# A helical minibinder against a DUF3240 domain

The surface covered by the binder was a patch of β-strands and adjoining loops on a DUF3240 domain-containing protein from a Gemmatimonadales bacterium. Aromatic and aliphatic side chains lay there among polar groups and exposed backbone. The binder, 86 residues long, met this patch with its first two helices. All structures and binding effects here were computed, and none was measured.

Target sequence: MHRLFFITYSGTHPSLVTDVLKEKHVTGYTCVQEACGEGVSGPRQGSRAFPGQTALFFSVVPADRYEDLVRALKAQARSMPDGERLHVSTLGVEEFF

Starting binder: SFSKKQRQRSFEKMKSLFAFLKENAEKSAEDEEDFDSVVEIFEELKEEMERLEKQSKNDPEDQEKIRELKELYRELREILAKGANQ

Folding the sequences together gives this model.
Amino acid sequence: MHRLFFITYSGTHPSLVTDVLKEKHVTGYTCVQEACGEGVSGPRQGSRAFPGQTALFFSVVPADRYEDLVRALKAQARSMPDGERLHVSTLGVEEFF
Amino acid sequence: SFSKKQRQRSFEKMKSLFAFLKENAEKSAEDEEDFDSVVEIFEELKEEMERLEKQSKNDPEDQEKIRELKELYRELREILAKGANQ
Repeated sequence: MHRLFFITYSGTHPSLVTDVLKEKHVTGYTCVQEACGEGVSGPRQGSRAFPGQTALFFSVVPADRYEDLVRALKAQARSMPDGERLHVSTLGVEEFF
Repeated sequence: SFSKKQRQRSFEKMKSLFAFLKENAEKSAEDEEDFDSVVEIFEELKEEMERLEKQSKNDPEDQEKIRELKELYRELREILAKGANQ
């Protein structure tokens, strides 16, 4: 049994999302936009890749890892800098892809 | 060249998400929380599709991908509209 996570992030620090996913060993996430993480390892701090744009992440995780991941993402959402937002939508899935 | 390759990857991801939501939308119509999640995700994908369309209006291959996304978008919109009236 699995759940789809769909994460929306509005801000300029996508590592706030990707660091949580790495900490929780979520290695199978996908970012819809090309600027969401793998291309930001260089001098891209001021890239403005996310100003005025919501970054979209998704992953499918086993149900037994769901609560720990949700708890971590909600904690991160509460600690967002002013003007930045993080939101999580989830969906139960019987078959995935 | 690189920018186009990255845009093509985004199109494939969007196409996969729309197809996934379309397959699950009828099942989710019977569960208000899941239906709300599908609607939420649908609206975010719609906004991103519109952004990609603006970036790609002068490229014929991109235009083909946008047409495919719009078809999936319309199909999903119809399914969600029926579920909201249930």

Each step made several replacements in the parent, the best design up to that point, and was compared with it.

## Helix 1 and the target's Thr30–Val32 loop

In step 1, K13E/M14Q/S37N/E40D was predicted to weaken binding greatly. No reliable pose emerged, so only the parent's contacts offered clues. Binder Lys13 had lain against target Thr30 and Val32 and hydrogen-bonded to the Cys31 backbone, while binder Met14 covered Val32. On helix 2, Ser37 and Glu40 had bonded to the target's Thr90 backbone and Ser89, respectively. Glutamate cannot donate lysine's hydrogen bond, one plausible cost among several.

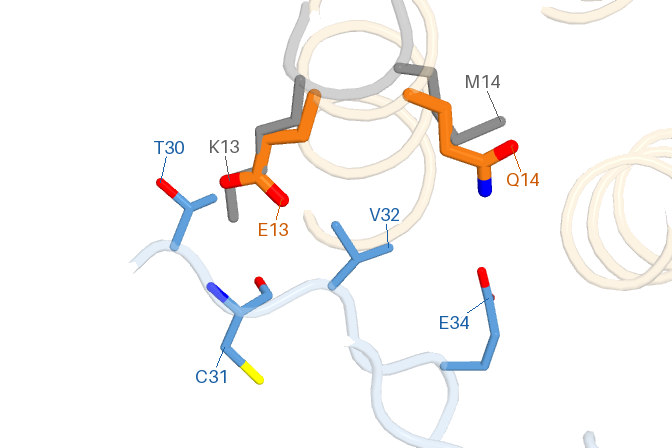
K13E and M14Q near target Thr30, Cys31, Val32 and Glu34, with old side chains gray, new ones orange and target residues blue. Here and below, any dashes link polar atoms that lie close in one sampled model; a bond that most other predictions lack is treated as absent in the text.

K13A/E32R/D34E, step 2, came out behind in the prediction. Binder Ala13 only grazed the target and lost the bond to Cys31. Binder Glu34 kept aspartate's contact with target Leu91, adding a salt bridge to Arg3 and a bond to the Gly92 backbone. Binder position 32 had no stable contact in either form. The loss of lysine's reach may have outweighed the gains.

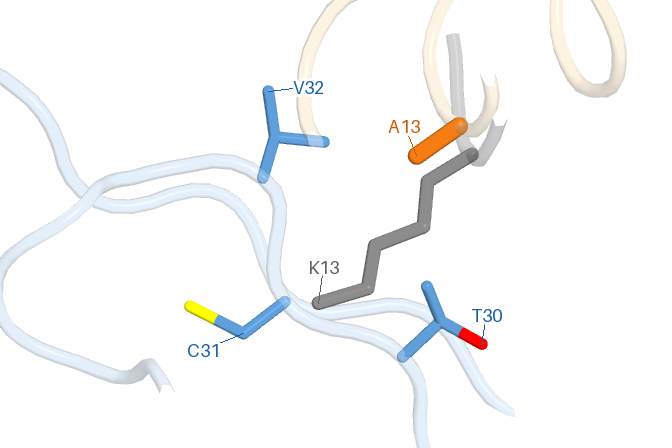
K13A beside target Thr30, Cys31 and Val32.

## The hydrophobic center and its rim

Predicted affinity was far lower for L17G/F20I/D34E/E40Y in step 3, and the binder could not be placed with confidence. Its Leu17 had rested on target Phe58, and its Phe20 on Leu4, Leu91 and Val93. Glycine removes a side chain and destabilizes helices, which made it a suspect, although the helix 2 replacements could also have contributed.

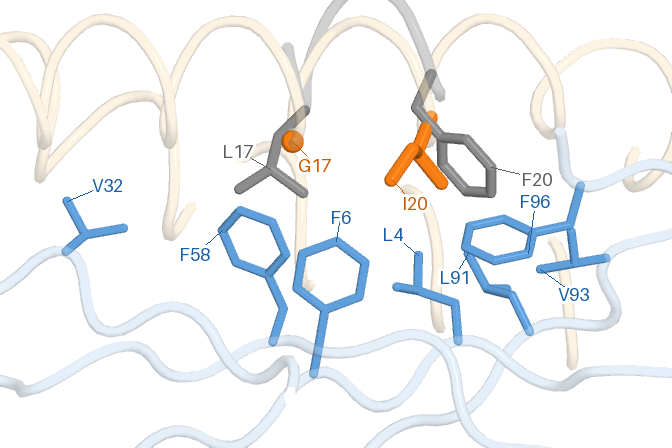
F20I and L17G with target Leu4, Phe6, Val32, Phe58, Leu91, Val93 and Phe96.

Step 4, L17G/S37A/E40Y/A81E, was also expected to hurt badly. Its pose was uncertain. Besides losing leucine again, the binder gave up the Ser37 hydroxyl that had bonded to the target's Thr90 backbone, and traded Glu40, partner of target Ser89, for a bulky ring. Ala81 on helix 3 had made no lasting contact.

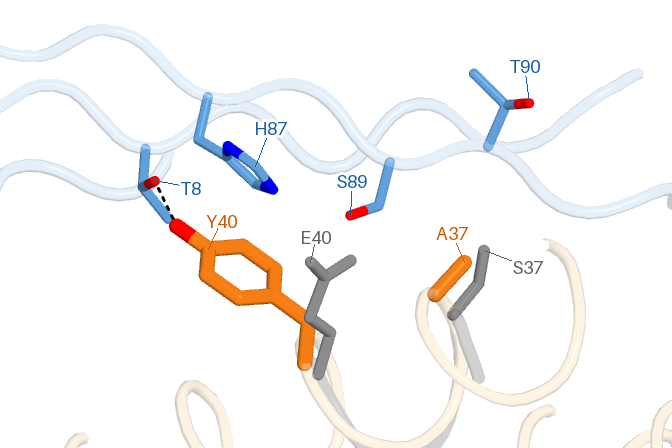
E40Y and S37A near target Thr8, His87, Ser89 and Thr90.

With S10N/D34E/E48A, step 5 was predicted to bind worse. The pose shifted, and binder Asn10 bonded to the backbone of target Gln33, whereas serine had bonded to that of Val32. Binder Ala48 lost glutamate's hydrogen bonds to target Gln33 and Gln53 and scarcely reached Leu56. Binder Glu34 again paired with target Arg3, but an added salt bridge did not ensure a better prediction.

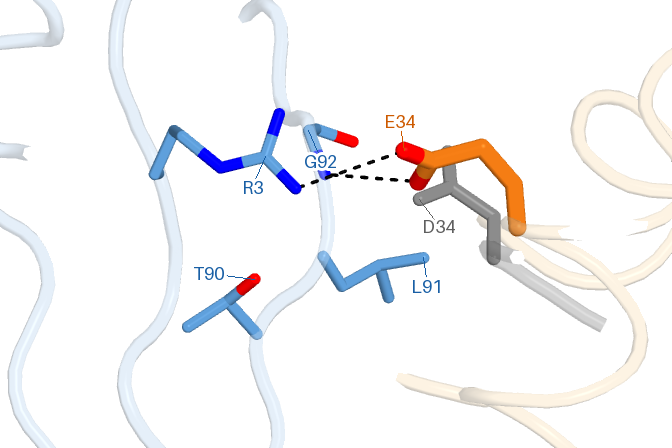
D34E with target Arg3, Thr90, Leu91 and Gly92.

Step 6, N24I/S37N/I41L/E44Y, fell far behind in the prediction and yielded no dependable pose. In the parent, binder Ile41 and Glu44 both lay on target Phe6, also touching Ser89 and Thr8, respectively, while binder Asn24 brushed Leu91. A differently branched side chain and a large ring may have fitted poorly over Phe6, though the change at Ser37 was an equally open explanation.

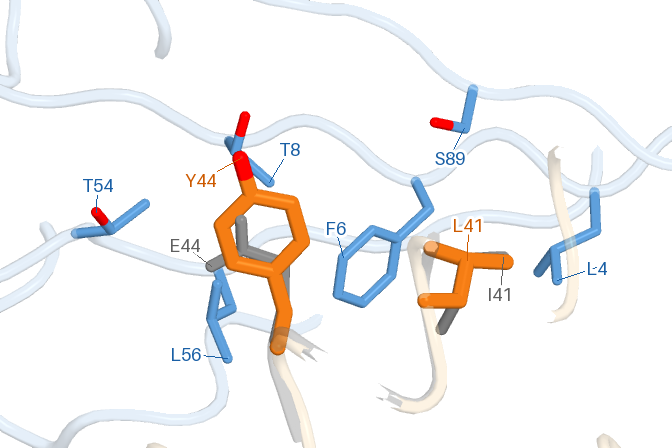
E44Y and I41L, laid onto the parent's pose, with target Leu4, Phe6, Thr8, Thr54, Leu56 and Ser89.

## Along the length of helix 1

K13H/F20Y/K27R was predicted to weaken binding sharply in step 7. No trustworthy complex was obtained. Histidine probably lacked the reach of binder Lys13 toward the target's Cys31 backbone, and tyrosine brought a hydroxyl to a position facing the nonpolar Leu4, Leu91 and Val93. Binder Lys27 had only skimmed target Glu94.

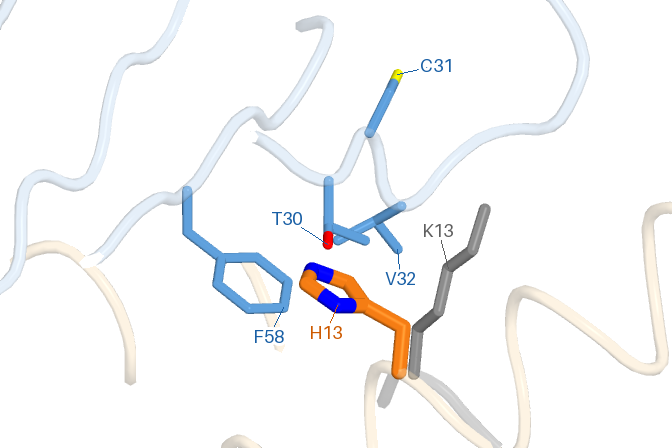
K13H, overlaid on the parent's pose, near target Thr30, Cys31, Val32 and Phe58.

In step 8, M14I/S16L/A19R was predicted to strengthen binding. Binder Ile14 kept methionine's contact with target Val32, and Arg19, like alanine before it, found no steady partner. Binder Leu16 reached target Phe97, where serine had made no stable contact. Leucine suits both a helix and an aromatic neighbor, so it was the likeliest contributor, though it was not tested alone. This variant became the parent.

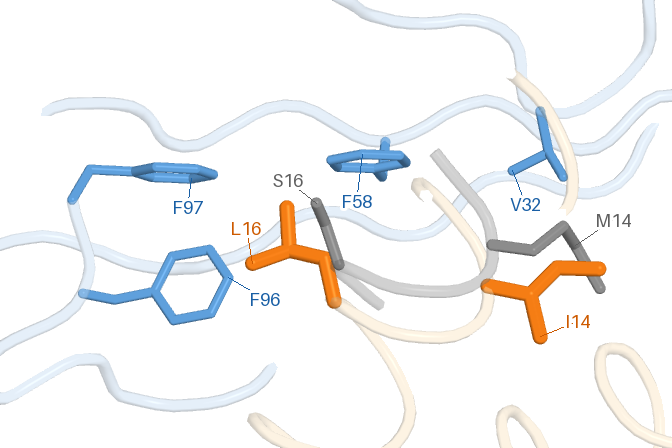
M14I and S16L with target Val32, Phe58, Phe96 and Phe97.

Step 9, F2L/S10N/L17G, was predicted to bind much worse. The pose was again unresolved. Binder Phe2 had held no steady contact, so suspicion fell on disturbing Ser10's bond to the target's Val32 backbone and removing Leu17 from target Phe58.

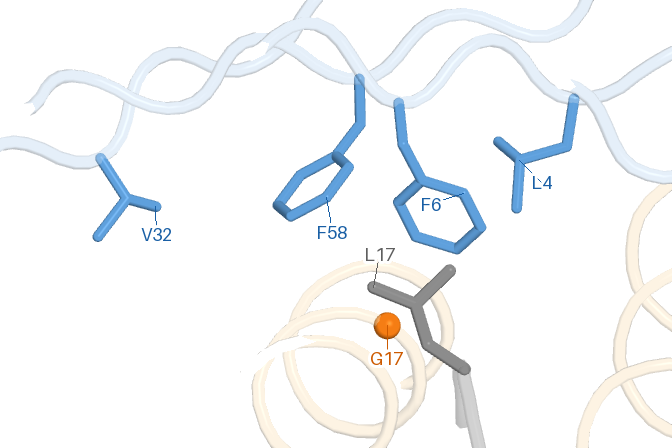
L17G near target Leu4, Phe6, Val32 and Phe58.

## Helix 2 across the target's strands

For F2L/S10N/E40F, step 10, predicted affinity was lower. Binder Leu2 made no stable contact, and Asn10 touched target Val32 without serine's hydrogen bond. Binder Phe40 lay against target His87, giving up the bonds that Glu40 made to His87 and Ser89 in this parent. Binder Glu48 also stopped packing against target Gln33. The milder loss than in step 9 was consistent with a need for Leu17.

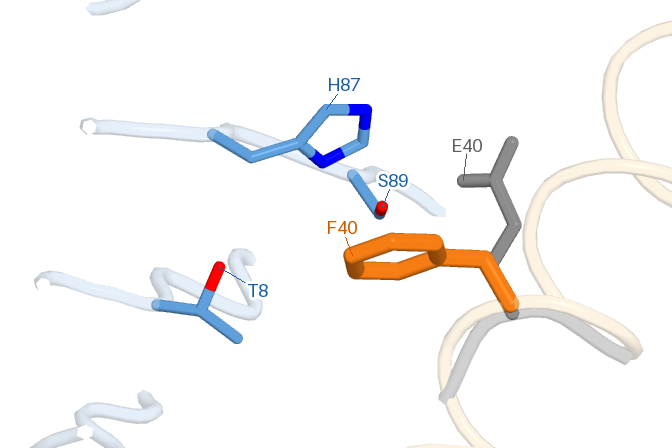
E40F beside target Thr8, His87 and Ser89.

L17G/E40F/E44T was expected to hurt greatly in step 11. Here a pose remained, and binder Gly17 hardly touched target Phe58, although neighboring Leu16 now reached that ring. Binder Phe40 spread over target Phe6, Thr8 and His87, while Thr44 kept Phe6 and exchanged Thr8 for Leu56. The new packing apparently could not offset the missing leucine, the shorter side chain at 44, or both.

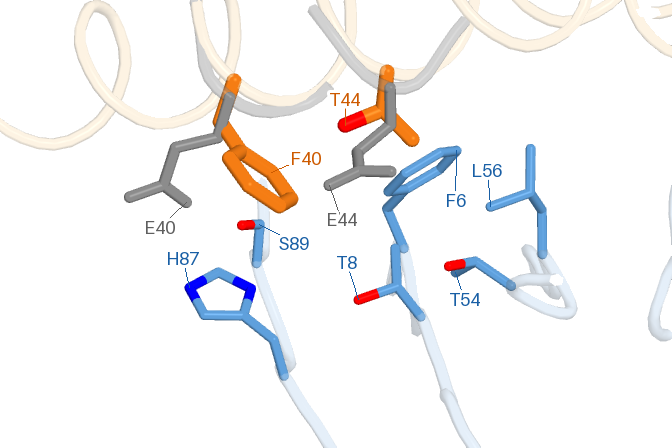
E44T and E40F with target Phe6, Thr8, Thr54, Leu56, His87 and Ser89.

Step 12, D34A/E44Q/E48M/R51K, came out far behind in the prediction, with no convincing placement. It removed binder carboxylates all along helix 2: Asp34 by target Leu91, Glu44 over Phe6 and Thr8, and Glu48 by Gln33 and Leu56. Methionine could preserve packing but would poorly replace the hydrogen bond to Gln33. Binder Arg51 had been marginal to this parent's interface.

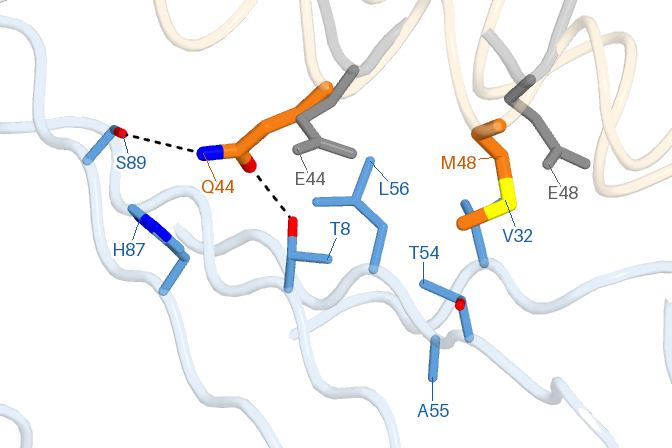
E48M and E44Q near target Thr8, Val32, Thr54, Ala55, Leu56, His87 and Ser89.

The prediction for step 13, E23D/N24V/E40S/R51N, was much weaker binding. No pose could be trusted. Binder Glu23 and Arg51 had been peripheral, but Asn24 had rested on target Leu91, and valine is less favorable in a helix. Serine at binder position 40 was probably too short either to bond to target His87 and Ser89 or to cover them.

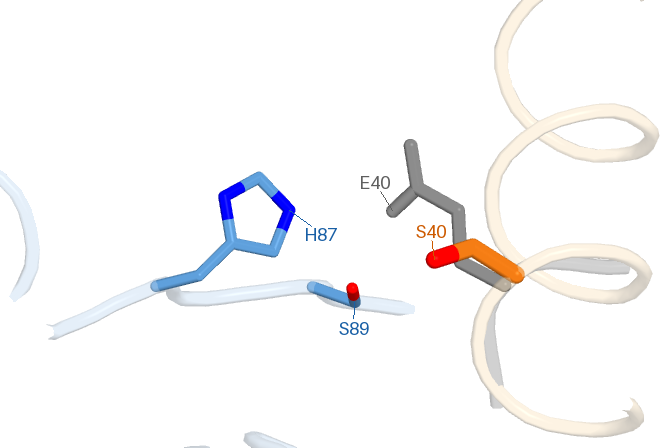
E40S, superposed on the parent's pose, with target His87 and Ser89.

## Helix 1 and the neighboring aromatic residues

Q6M/K13Q/I14L/L16D, step 14, was predicted to bind far worse and gave no settled pose. Binder Gln6 had touched target Glu34, and binder Ile14 had covered Val32. The variant also removed Lys13's charge from the target loop and put a carboxylate where Leu16 had met target Phe97, an unlikely match for a nonpolar ring.

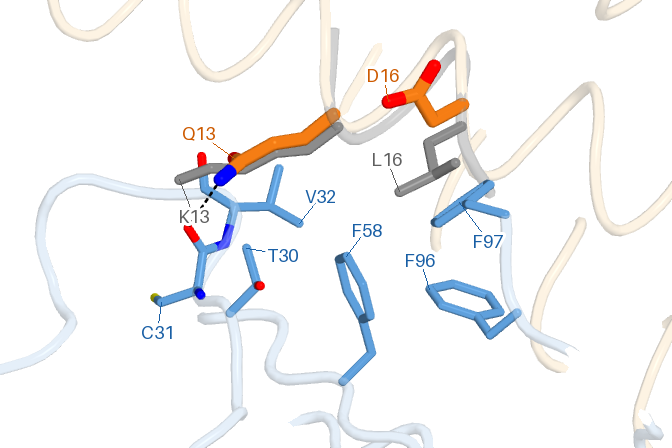
K13Q and L16D near target Thr30, Cys31, Val32, Phe58, Phe96 and Phe97.

In step 15, L17G/F20I/D34E/S37A lowered predicted affinity steeply. Its placement was doubtful. The binder lost Leu17's cover of target Phe58 and Ser37's bond to Thr90, shrank Phe20, which in this parent also reached target Phe96, and lengthened Asp34 beside target Leu91. Their separate effects could not be distinguished.

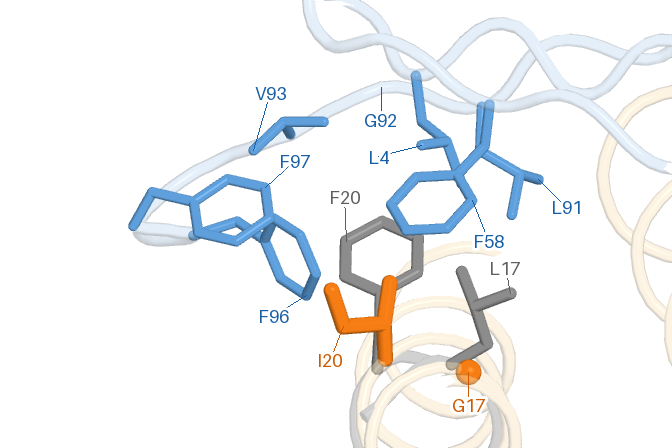
F20I and L17G, laid onto the parent's pose, with target Leu4, Phe58, Leu91, Gly92, Val93, Phe96 and Phe97.

K15A/F20I/E23A/E40F came out ahead in the prediction in step 16. Binder Phe40 traded glutamate's hydrogen bonds for packing on target Phe6, Thr8 and His87. Ala23 removed a negative charge near target Glu95, and position 15 still had no steady contact. Binder Ile20 touched target Leu4, Leu91 and Val93 only lightly, and Val38 left Leu91. However, binder Leu16 gained target Phe58, Leu17 gained Leu4, and Asp34 bonded to the Gly92 backbone. F20I and E40F had both appeared in losing variants, so their value may have depended on keeping Leu17 and Ser10. All four replacements were retained.

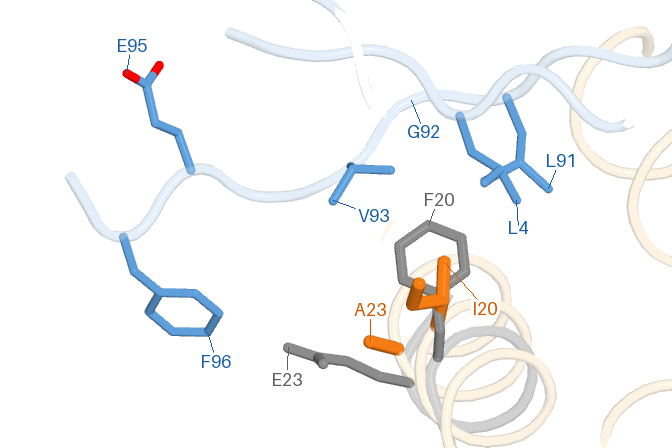
F20I and E23A near target Leu4, Leu91, Gly92, Val93, Glu95 and Phe96.

## The whole interface

The best design was that of step 16, carrying M14I/K15A/S16L/A19R/F20I/E23A/E40F. It was predicted to bind far better than the start, with a confidently modelled interface.

Final binder: SFSKKQRQRSFEKIALLFRILKANAEKSAEDEEDFDSVVFIFEELKEEMERLEKQSKNDPEDQEKIRELKELYRELREILAKGANQ

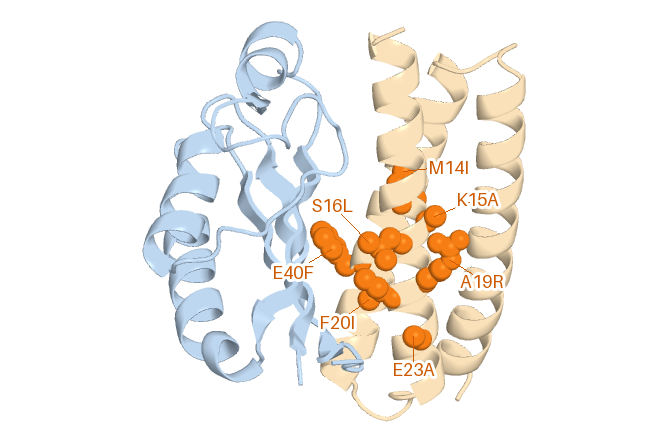
The final complex, with the target pale blue, the binder pale orange and side chains that differ from the start as orange spheres.

The predictions favored continuous nonpolar cover of the target's strands. Binder Leu17 lay on target Leu4, Phe6 and Phe58, flanked by Leu16 on Phe58 and Ile14 on Val32. From helix 2, Phe40, Ile41, Leu45 and the long side chain of Glu44 surrounded target Phe6. Binder position 20 tolerated a smaller hydrophobic residue in this setting.

At the rim, the predictions favored polar side chains of the right length. Binder Ser10 and Ser37 bonded to the target backbone at Val32 and Thr90, Lys13 reached the Cys31 backbone, and Glu48 bonded to Gln33. Charges were complementary, with binder Arg9 and Lys13 at target Glu34, binder Lys27 at target Glu94, and binder Asp34 at target Arg3.

The changes to avoid, by these predictions, were glycine at binder position 17 and replacement of Ser10, Lys13, Ser37, Glu44 or Glu48. Every variant carrying such a change lost ground, though always alongside other replacements, so no individual cost was established.